# Fitting a minibinder to an HTH AsnC-type domain-containing protein

The surface covered by this 89-residue minibinder consists of a helix, a loop and a β-strand, which follow one another along the target, an HTH AsnC-type domain-containing protein from the Bacteroidota/Chlorobiota group. Every structure and binding outcome described here is computed, and none has been measured.

Target sequence: MENINIQLDKIDLQILSFLKRDGRMSFTDISNEMKASVGMIRNRYQKMVDNNILHIIGWADPIKIGIDAYARVNLKVFPPEKINRVLDQLVALPEVSFVALTSGSYNIEINLMCSNNKQFLSTMMEKIHTIEGVSDSNTTMYLEVKKWASRNF

Starting binder: SLEDKTVGEFNIGGVKVIIFEVYELKDGKWKPKELKVIISQDGKEDIIALNDKGEVVERKEDKLKDSPNVRQAKEFSDDATKIYLKSKQ

The predicted pose of the binder on its target:
């Protein structure tokens, strides 16, 4: 499926709400909560996975696992024709946790997660500023994260 | 023409460190020109800028009040210059 044109109904959304709270919740438990057959739950789940709608992943608090340098970096790309190649190179960097094409004065926004300031400096100077087409950058260091985008509770 | 690429702005207990890489557009390619580090405390600044050969092209030294935070800021500056010079080999 090349787009997200698949319509999700109320049953699909309810399954998603259970799995958002507990990604390991069994089909049997969801079936009992929804009073729907285990077969229906499994088929709906598999449809969402196969269409890249649902992803079950483990998430760990980056600070608690040793990410001590976390920043937003805005990048300008010139000439504009190099934007896609710059995006591809940024997506490939393991220290880069977010890449987006943006409007405004800058073209690309990334989040950079490094274990310490030395790794952060090395990544910026050796891996990012060296990308052909990157003509300007602006970095905002996060001093403390109060709420992570991946946590809804 | 010249373009500044900010590596980062750090606040260490009231001591600010700002690190820039300067690039020059030459023959249709951006080439590194210099690294500039500014350490500021209470309106006073230490500045050092190095060209791509490691030569000092700008220096300003106010009398920053010695502290663990200023010493950490100078460590960041030292780390940045070492990484910059290594990248020019």
């Amino acid at each position: 499926m090349e787009n997200i044109n698949i319509q999700l109904d109320k049953i699909d959304l309810q399954i998603l709400s259970f799995l958002k709270r507990d990604g390991r919740m069994s089909f049997t438990d969801i079936s009992n909560e929804m009073k729907a057959s285990v077969g229906m739950i499994r088929n709906r789940y598999q449809k969402m996975v196969d269409n890249n709608i649902l992803h079950i992943i483990g998430w760990a608090d980056p600070i608690k696992i040793g990410i001590d340098a976390y920043a937003r970096v805005n990048l300008k790309v010139f000439p504009p024709e190099k934007i896609n190649r710059v995006l591809d190179q940024l997506v490939a960097l393991p220290e880069v946790s977010f890449v987006a094409l943006t409007s405004g004065s800058y073209n690309i926004e990334i989040n950079l997660m490094c274990s310490n300031n030395k790794q952060f400096l090395s990544t910026m100077m050796e891996k990012i500023h060296t990308i052909e087409g990157v003509s300007d950058s602006n970095t905002t260091m996060y001093l403390e994260v109060k709420k992570w985008a991946s946590r809804n509770f | 023409s010249l373009e500044d690429k900010t590596v980062g702005e750090f606040n260490i207990g009231g001591v600010k460190v700002i690190i820039f890489e300067v690039y020059e557009l030459k023959d249709g390619k951006w080439k590194p020109k210099e690294l500039k580090v500014i350490i500021s405390q209470d309106g006073k600044e230490d500045i050092i800028a190095l060209n791509d050969k490691g030569e000092v092209v700008e220096r300003k030294e106010d009398k920053l009040k010695d502290s663990p935070n200023v010493r950490q800021a100078k460590e960041f500056s030292d780390d940045a210059t070492k990484i910059y010079l290594k990248s020019k080999q």

The target's helix presents nonpolar F120, L121 and M125 among polar N117, K118, S122 and E126. Its loop spans H129 to V134, and its strand runs from S135 to M141.

All replacements are in the binder, and all residues numbered above 89 belong to the target. Each mutant is made from, and compared with, the baseline, meaning the best design so far. The first baseline is the starting binder, which cannot be placed on the target with confidence.

## 1. D4→Y + K5→N

The mutant D4→Y + K5→N is a poorer predicted binder than the start. These replacements exchange two charged side chains in the binder's first strand for an aromatic ring and an amide. Neither design docks reliably, so contacts cannot explain the difference. The baseline stays.

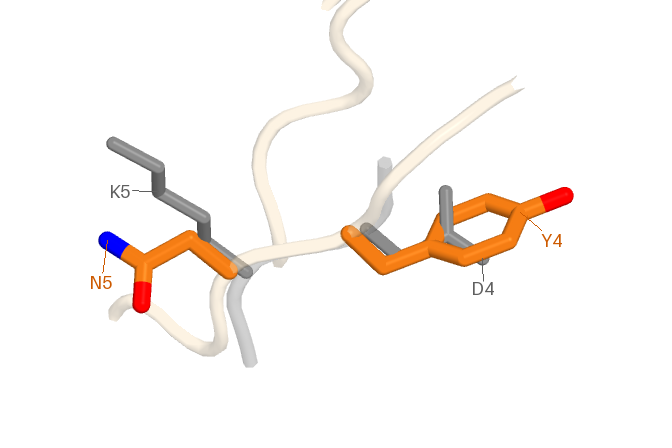
D4→Y + K5→N, with the old binder laid onto the new pose, old side chains in gray and new ones in orange; target residues, otherwise blue, are too distant to be drawn. The close-ups each come from a single predicted structure, whose polar contacts are dashed; a bond that most other predictions lack is treated as absent in the text.

## 2. E21→T

E21→T, in the binder's second strand, is predicted to strengthen binding and becomes the baseline. The binder now takes a defined position, with its first strand paired to the target's strand and its helix against the target's helix.

T21 itself makes no consistent contact with the target, so the benefit is probably indirect. Threonine is β-branched and favors strands, and it may steady the binder's sheet.

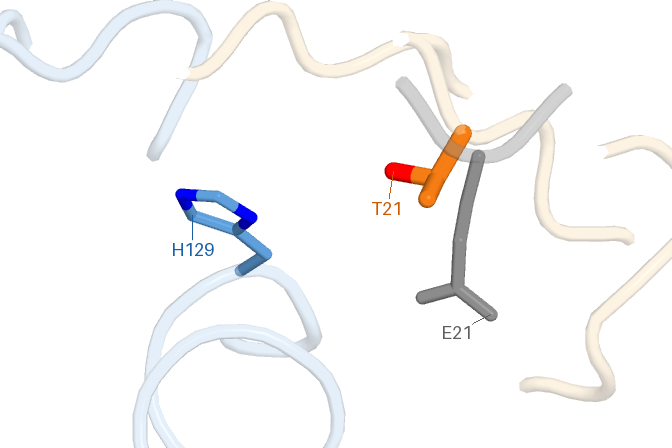
E21→T near target H129, with the old binder laid onto the new pose.

## 3. I83→Y

I83→Y is predicted to weaken binding sharply and is dropped. In the baseline, I83 projects from the binder's helix against target L121, S122, M125 and E126. With tyrosine there, the complex no longer forms convincingly. A long, rigid ring tipped with a hydroxyl may not fit a spot that suits a compact aliphatic side chain.

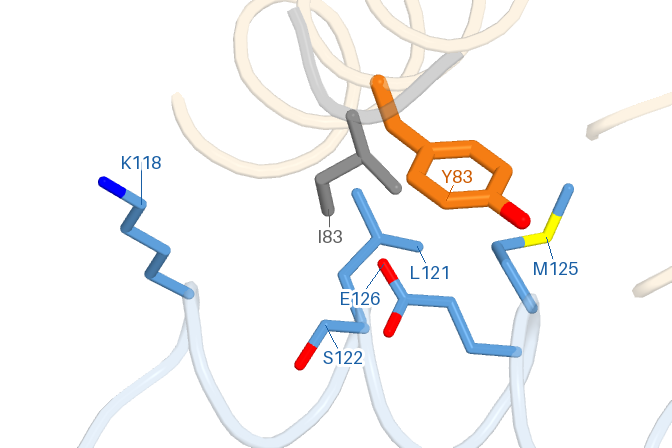
I83→Y with target K118, L121, S122, M125 and E126.

## 4. V7→S + A80→D

V7→S + A80→D gives a far poorer predicted binder, and neither replacement is kept. Beforehand, the backbone of V7 hydrogen-bonds to that of target S135 and S137, while A80 in the binder's helix rests on M125. Afterward, the binder's placement is uncertain.

Serine favors strands less than valine does, and aspartate brings a charge up to a nonpolar methionine. Either could be costly, and this mutant cannot separate them.

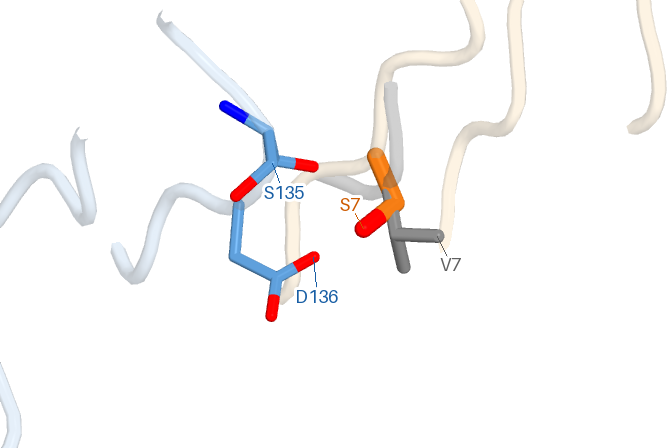
V7→S beside target S135 and D136, with the mutant laid onto the earlier design's pose.

## 5. T6→L + V7→Q

Together, T6→L + V7→Q are predicted to diminish binding, so the baseline stands. T6 hydrogen-bonds to the target backbone at H129 and V134. Leucine has no hydroxyl, and although L6 lies against H129 and D136 and bonds to H129 through its own backbone, the link to V134 disappears.

Q7 touches target M125 instead of pairing with S135 and S137. Binder E9 also loses its backbone bond to S137, F76 leaves F120, and A80 leaves M125. Such scattered losses suggest that the whole binder has shifted.

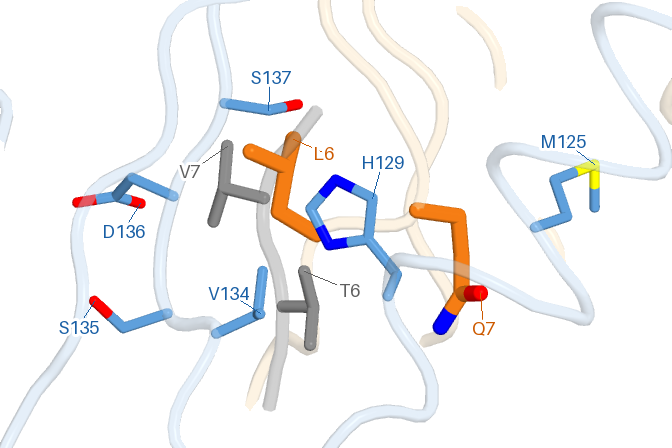
T6→L + V7→Q with target M125, H129 and V134 through S137.

## 6. T6→L + G8→N

With T6→L + G8→N, the design is a much poorer predicted binder and is set aside. No dependable docking remains. The hydroxyl of T6 is again removed, while G8, which only grazes target H129 and S137, acquires a side chain. Glycine may be what lets the strands approach closely here, though the blame cannot be assigned to either replacement alone.

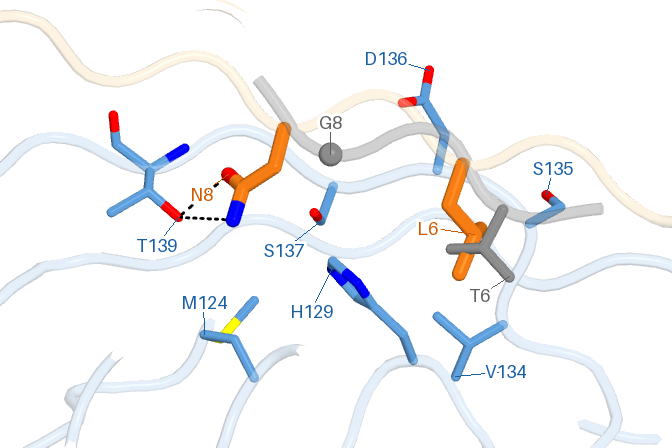
T6→L + G8→N among target residues including M124, H129, V134 and S137.

## 7. E9→T

E9→T is predicted to boost binding and is carried forward. This first-strand position keeps its backbone hydrogen bonds with target S137 and T139, and threonine adds a contact with N138 between them. The gain plausibly comes from a short, strand-favoring side chain that supports the pairing while leaning on its neighbor across the sheet.

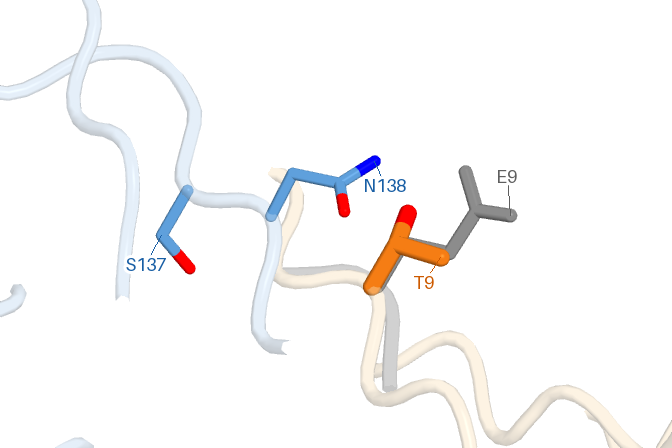
E9→T beside target S137 and N138.

## 8. G8→S + W30→Y

G8→S + W30→Y is predicted to weaken binding greatly and is not retained. S8 presses against target H129 and hydrogen-bonds to S137, where glycine makes only light contact. In the binder's third strand, Y30 skims T130 and E132 much as tryptophan does.

Elsewhere, binder Y23 loses H129, and F76 trades L121 for M141. A side chain at position 8 may wedge the partners out of alignment, although W30→Y could contribute. An added hydrogen bond does not guarantee a better interface.

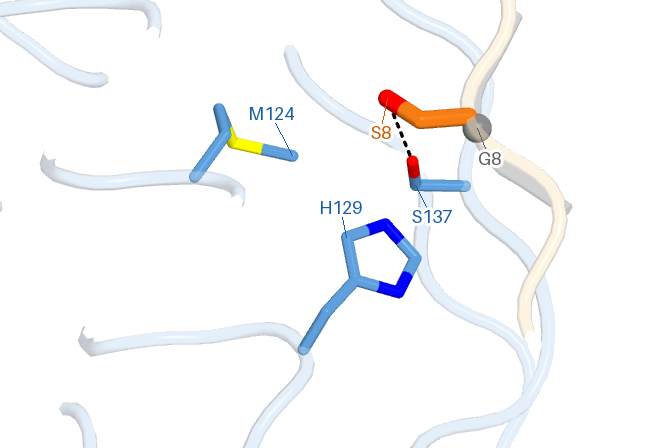
G8→S with target M124, H129 and S137.

## 9. V7→K + F10→I

V7→K + F10→I makes a better predicted binder, which takes over as the baseline. K7 preserves valine's backbone pairing with target S135 and S137, so those bonds do not require valine.

F10 lies against target F120, L121, M124 and T139. The smaller I10 keeps F120 and T139 and reaches M141, as binder F76 now does too. Isoleucine may suit the strand while still covering nonpolar surface, and lysine may complement nearby target D136, but their separate contributions are unknown.

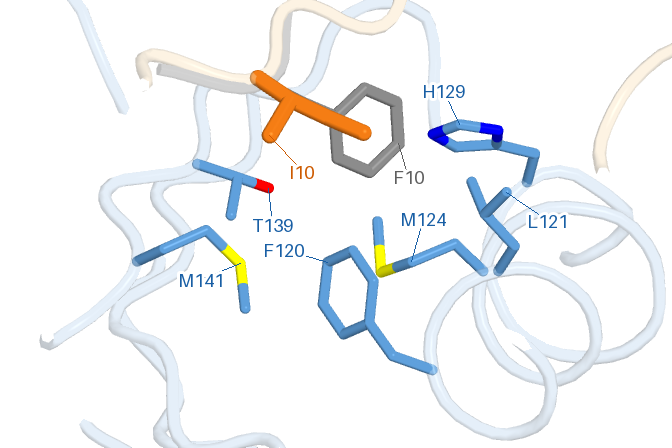
F10→I among target residues including F120, L121, M124, T139 and M141.

## 10. D4→K + I12→L

D4→K + I12→L is predicted to strengthen binding, and both replacements join the baseline. Neither original residue holds a lasting contact with the target. K4 now hydrogen-bonds to the backbone of target H129, I131 and V134, while L12 just brushes M141. Binder W30 gains a hydrogen bond to E132, and I10 and F76 let go of M141.

Lysine's long side chain can deliver hydrogen-bond donors to a loop's carbonyl oxygens, which aspartate cannot do. That makes K4 the likelier contributor, though it is not tested alone.

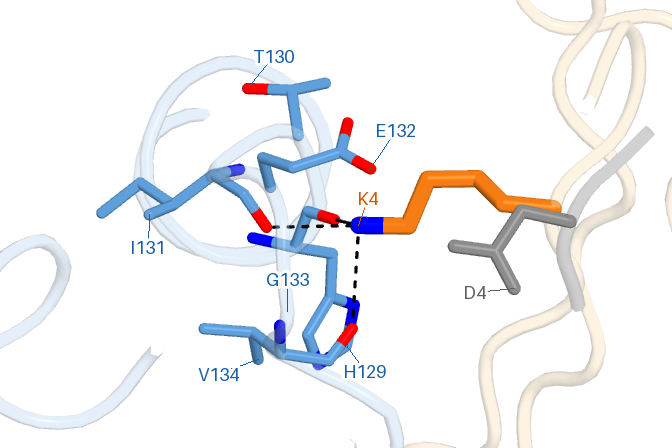
D4→K and the target loop from H129 to V134.

## 11. D79→Y

D79→Y leaves predicted binding about the same, and the baseline keeps aspartate. From the binder's helix, D79 rests against target K118. Tyrosine covers N117 as well, but A80 loses contact with M125. The broader coverage may be offset by that loss, or by the removal of a negative charge beside a lysine.

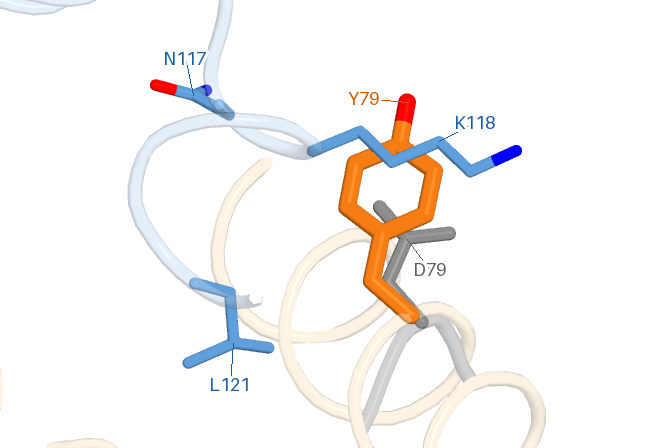
D79→Y with target N117, K118 and L121.

## 12. A80→N

A80→N yields a comparable predicted binder and is not adopted. Alanine touches target M125, whereas asparagine meets L121. Around it, binder P32 picks up M125, F76 regains M141, and I83 exchanges E126 for K118. The contacts seem to be redistributed without net benefit. Position 80 thus tolerates a neutral side chain about as large as aspartate, so bulk there is unlikely to explain mutant 4.

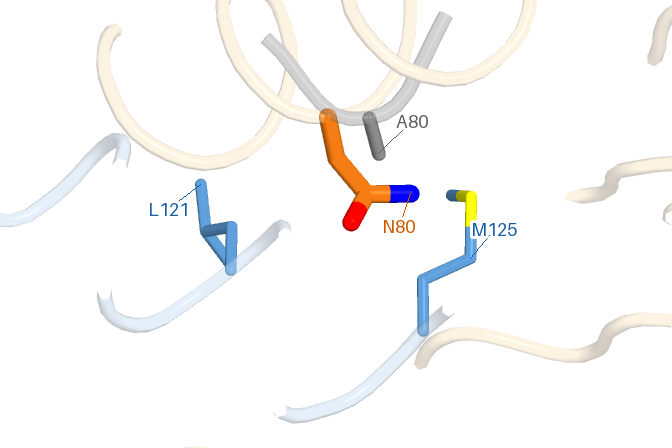
A80→N beside target L121 and M125.

## 13. Y23→L

Predicted binding is essentially unchanged by Y23→L, so tyrosine stays. From the binder's second strand, Y23 hydrogen-bonds to the backbone of target M125 and lies along H129 and T130. Leucine retains only T130. The lost interactions apparently add little, perhaps because water can satisfy the same backbone group.

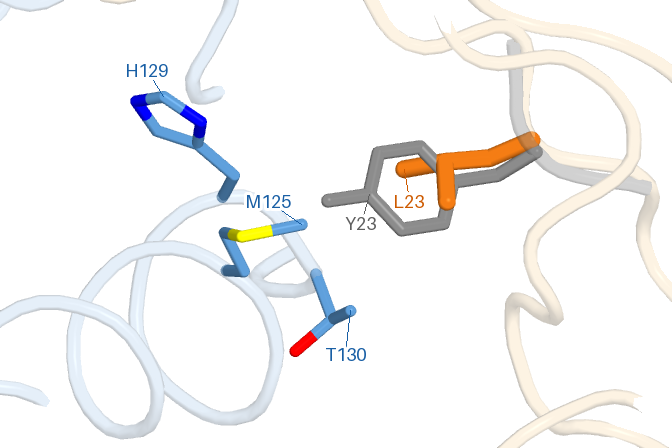
Y23→L with target M125, H129 and T130.

## 14. I83→M

I83→M is predicted neither to boost nor to diminish binding appreciably, and the baseline holds. Methionine keeps isoleucine's contacts with target L121, S122 and M125 but not E126, and binder A80 slips off M125. Read alongside I83→Y, this suggests that the site accepts branched or flexible nonpolar chains more readily than a bulky ring.

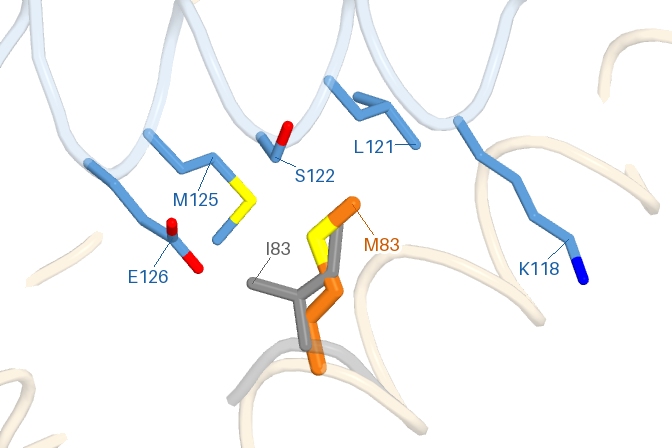
I83→M with target K118, L121, S122, M125 and E126.

## 15. K5→M

K5→M makes little difference to predicted binding and is left behind. Both side chains have only a glancing contact with target S135. This first-strand position probably engages the target too lightly for its charge to matter.

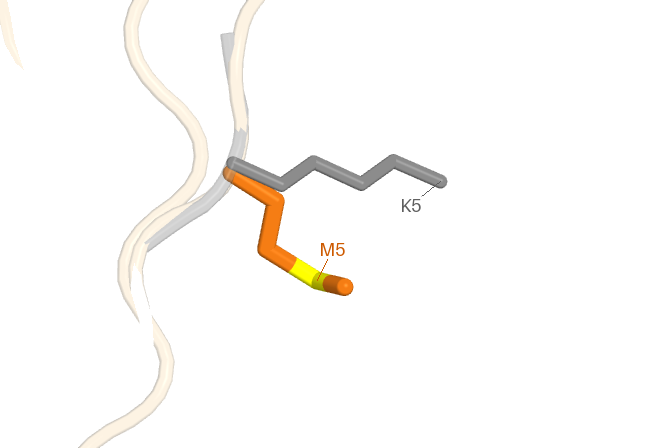
K5→M, with no target residue near enough to be drawn.

## 16. Y23→E

The Y23→E mutant is about level with the baseline as a predicted binder and does not displace it. Glutamate gives up tyrosine's contacts with target M125 and H129 and scarcely reaches T130. Binder W30 loses T130 and E132, while Q72 gains a hydrogen bond to N117. That bond may compensate, but the similar result with leucine suggests that position 23 is simply permissive.

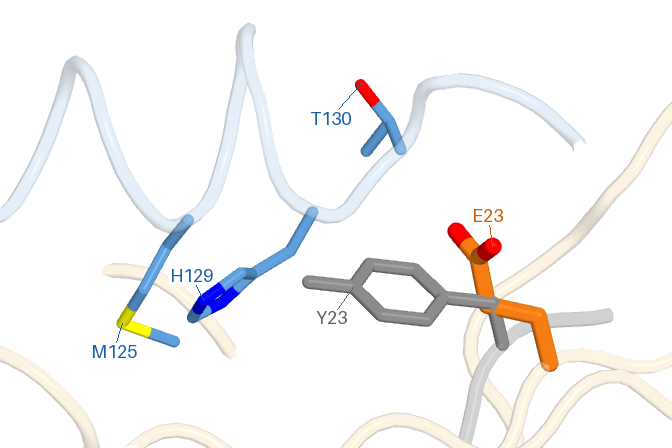
Y23→E with target M125, H129 and T130.

## The best design and what the target wants

The best design overall is mutant 10, a far better predicted binder than the start, with a confidently modelled interface. It carries D4→K + V7→K + E9→T + F10→I + I12→L + E21→T.

Final binder: SLEKKTKGTINLGGVKVIIFTVYELKDGKWKPKELKVIISQDGKEDIIALNDKGEVVERKEDKLKDSPNVRQAKEFSDDATKIYLKSKQ

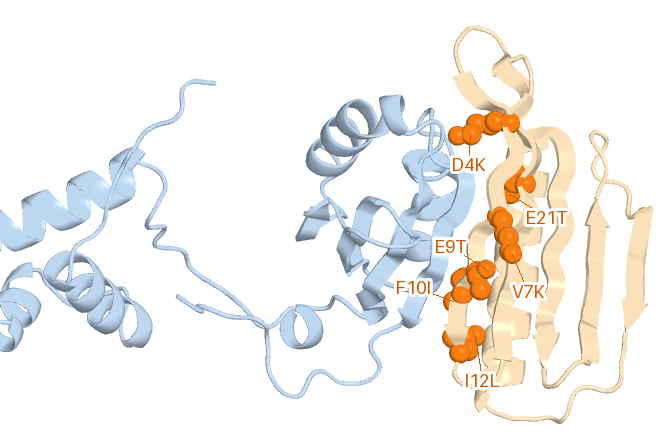
The final complex, with the target in pale blue, the binder in pale orange and side chains that differ from the start as orange spheres.

The predictions favor a binder strand that pairs with target S135, S137 and T139 through the backbones of positions 7, 9 and 11, with N11 also bonding to N138. Threonine is preferred to glutamate at position 9, and also at 21, which has no regular target contact. At the target's loop, the favored design has a long hydrogen-bond donor, K4, with T6 against H129 and W30 reaching T130 and E132.

Along the target's helix, the predictions favor nonpolar cover for F120, L121 and M125, supplied by binder I10, F76, A80 and an isoleucine or methionine at 83. Positions 5, 23, 79 and 80 accept the single replacements tried without predicted gain.

The clearest thing to avoid is tyrosine at 83. On the less certain evidence of paired replacements, the predictions also favor keeping glycine at 8 and threonine at 6, and keeping negative charge away from 80.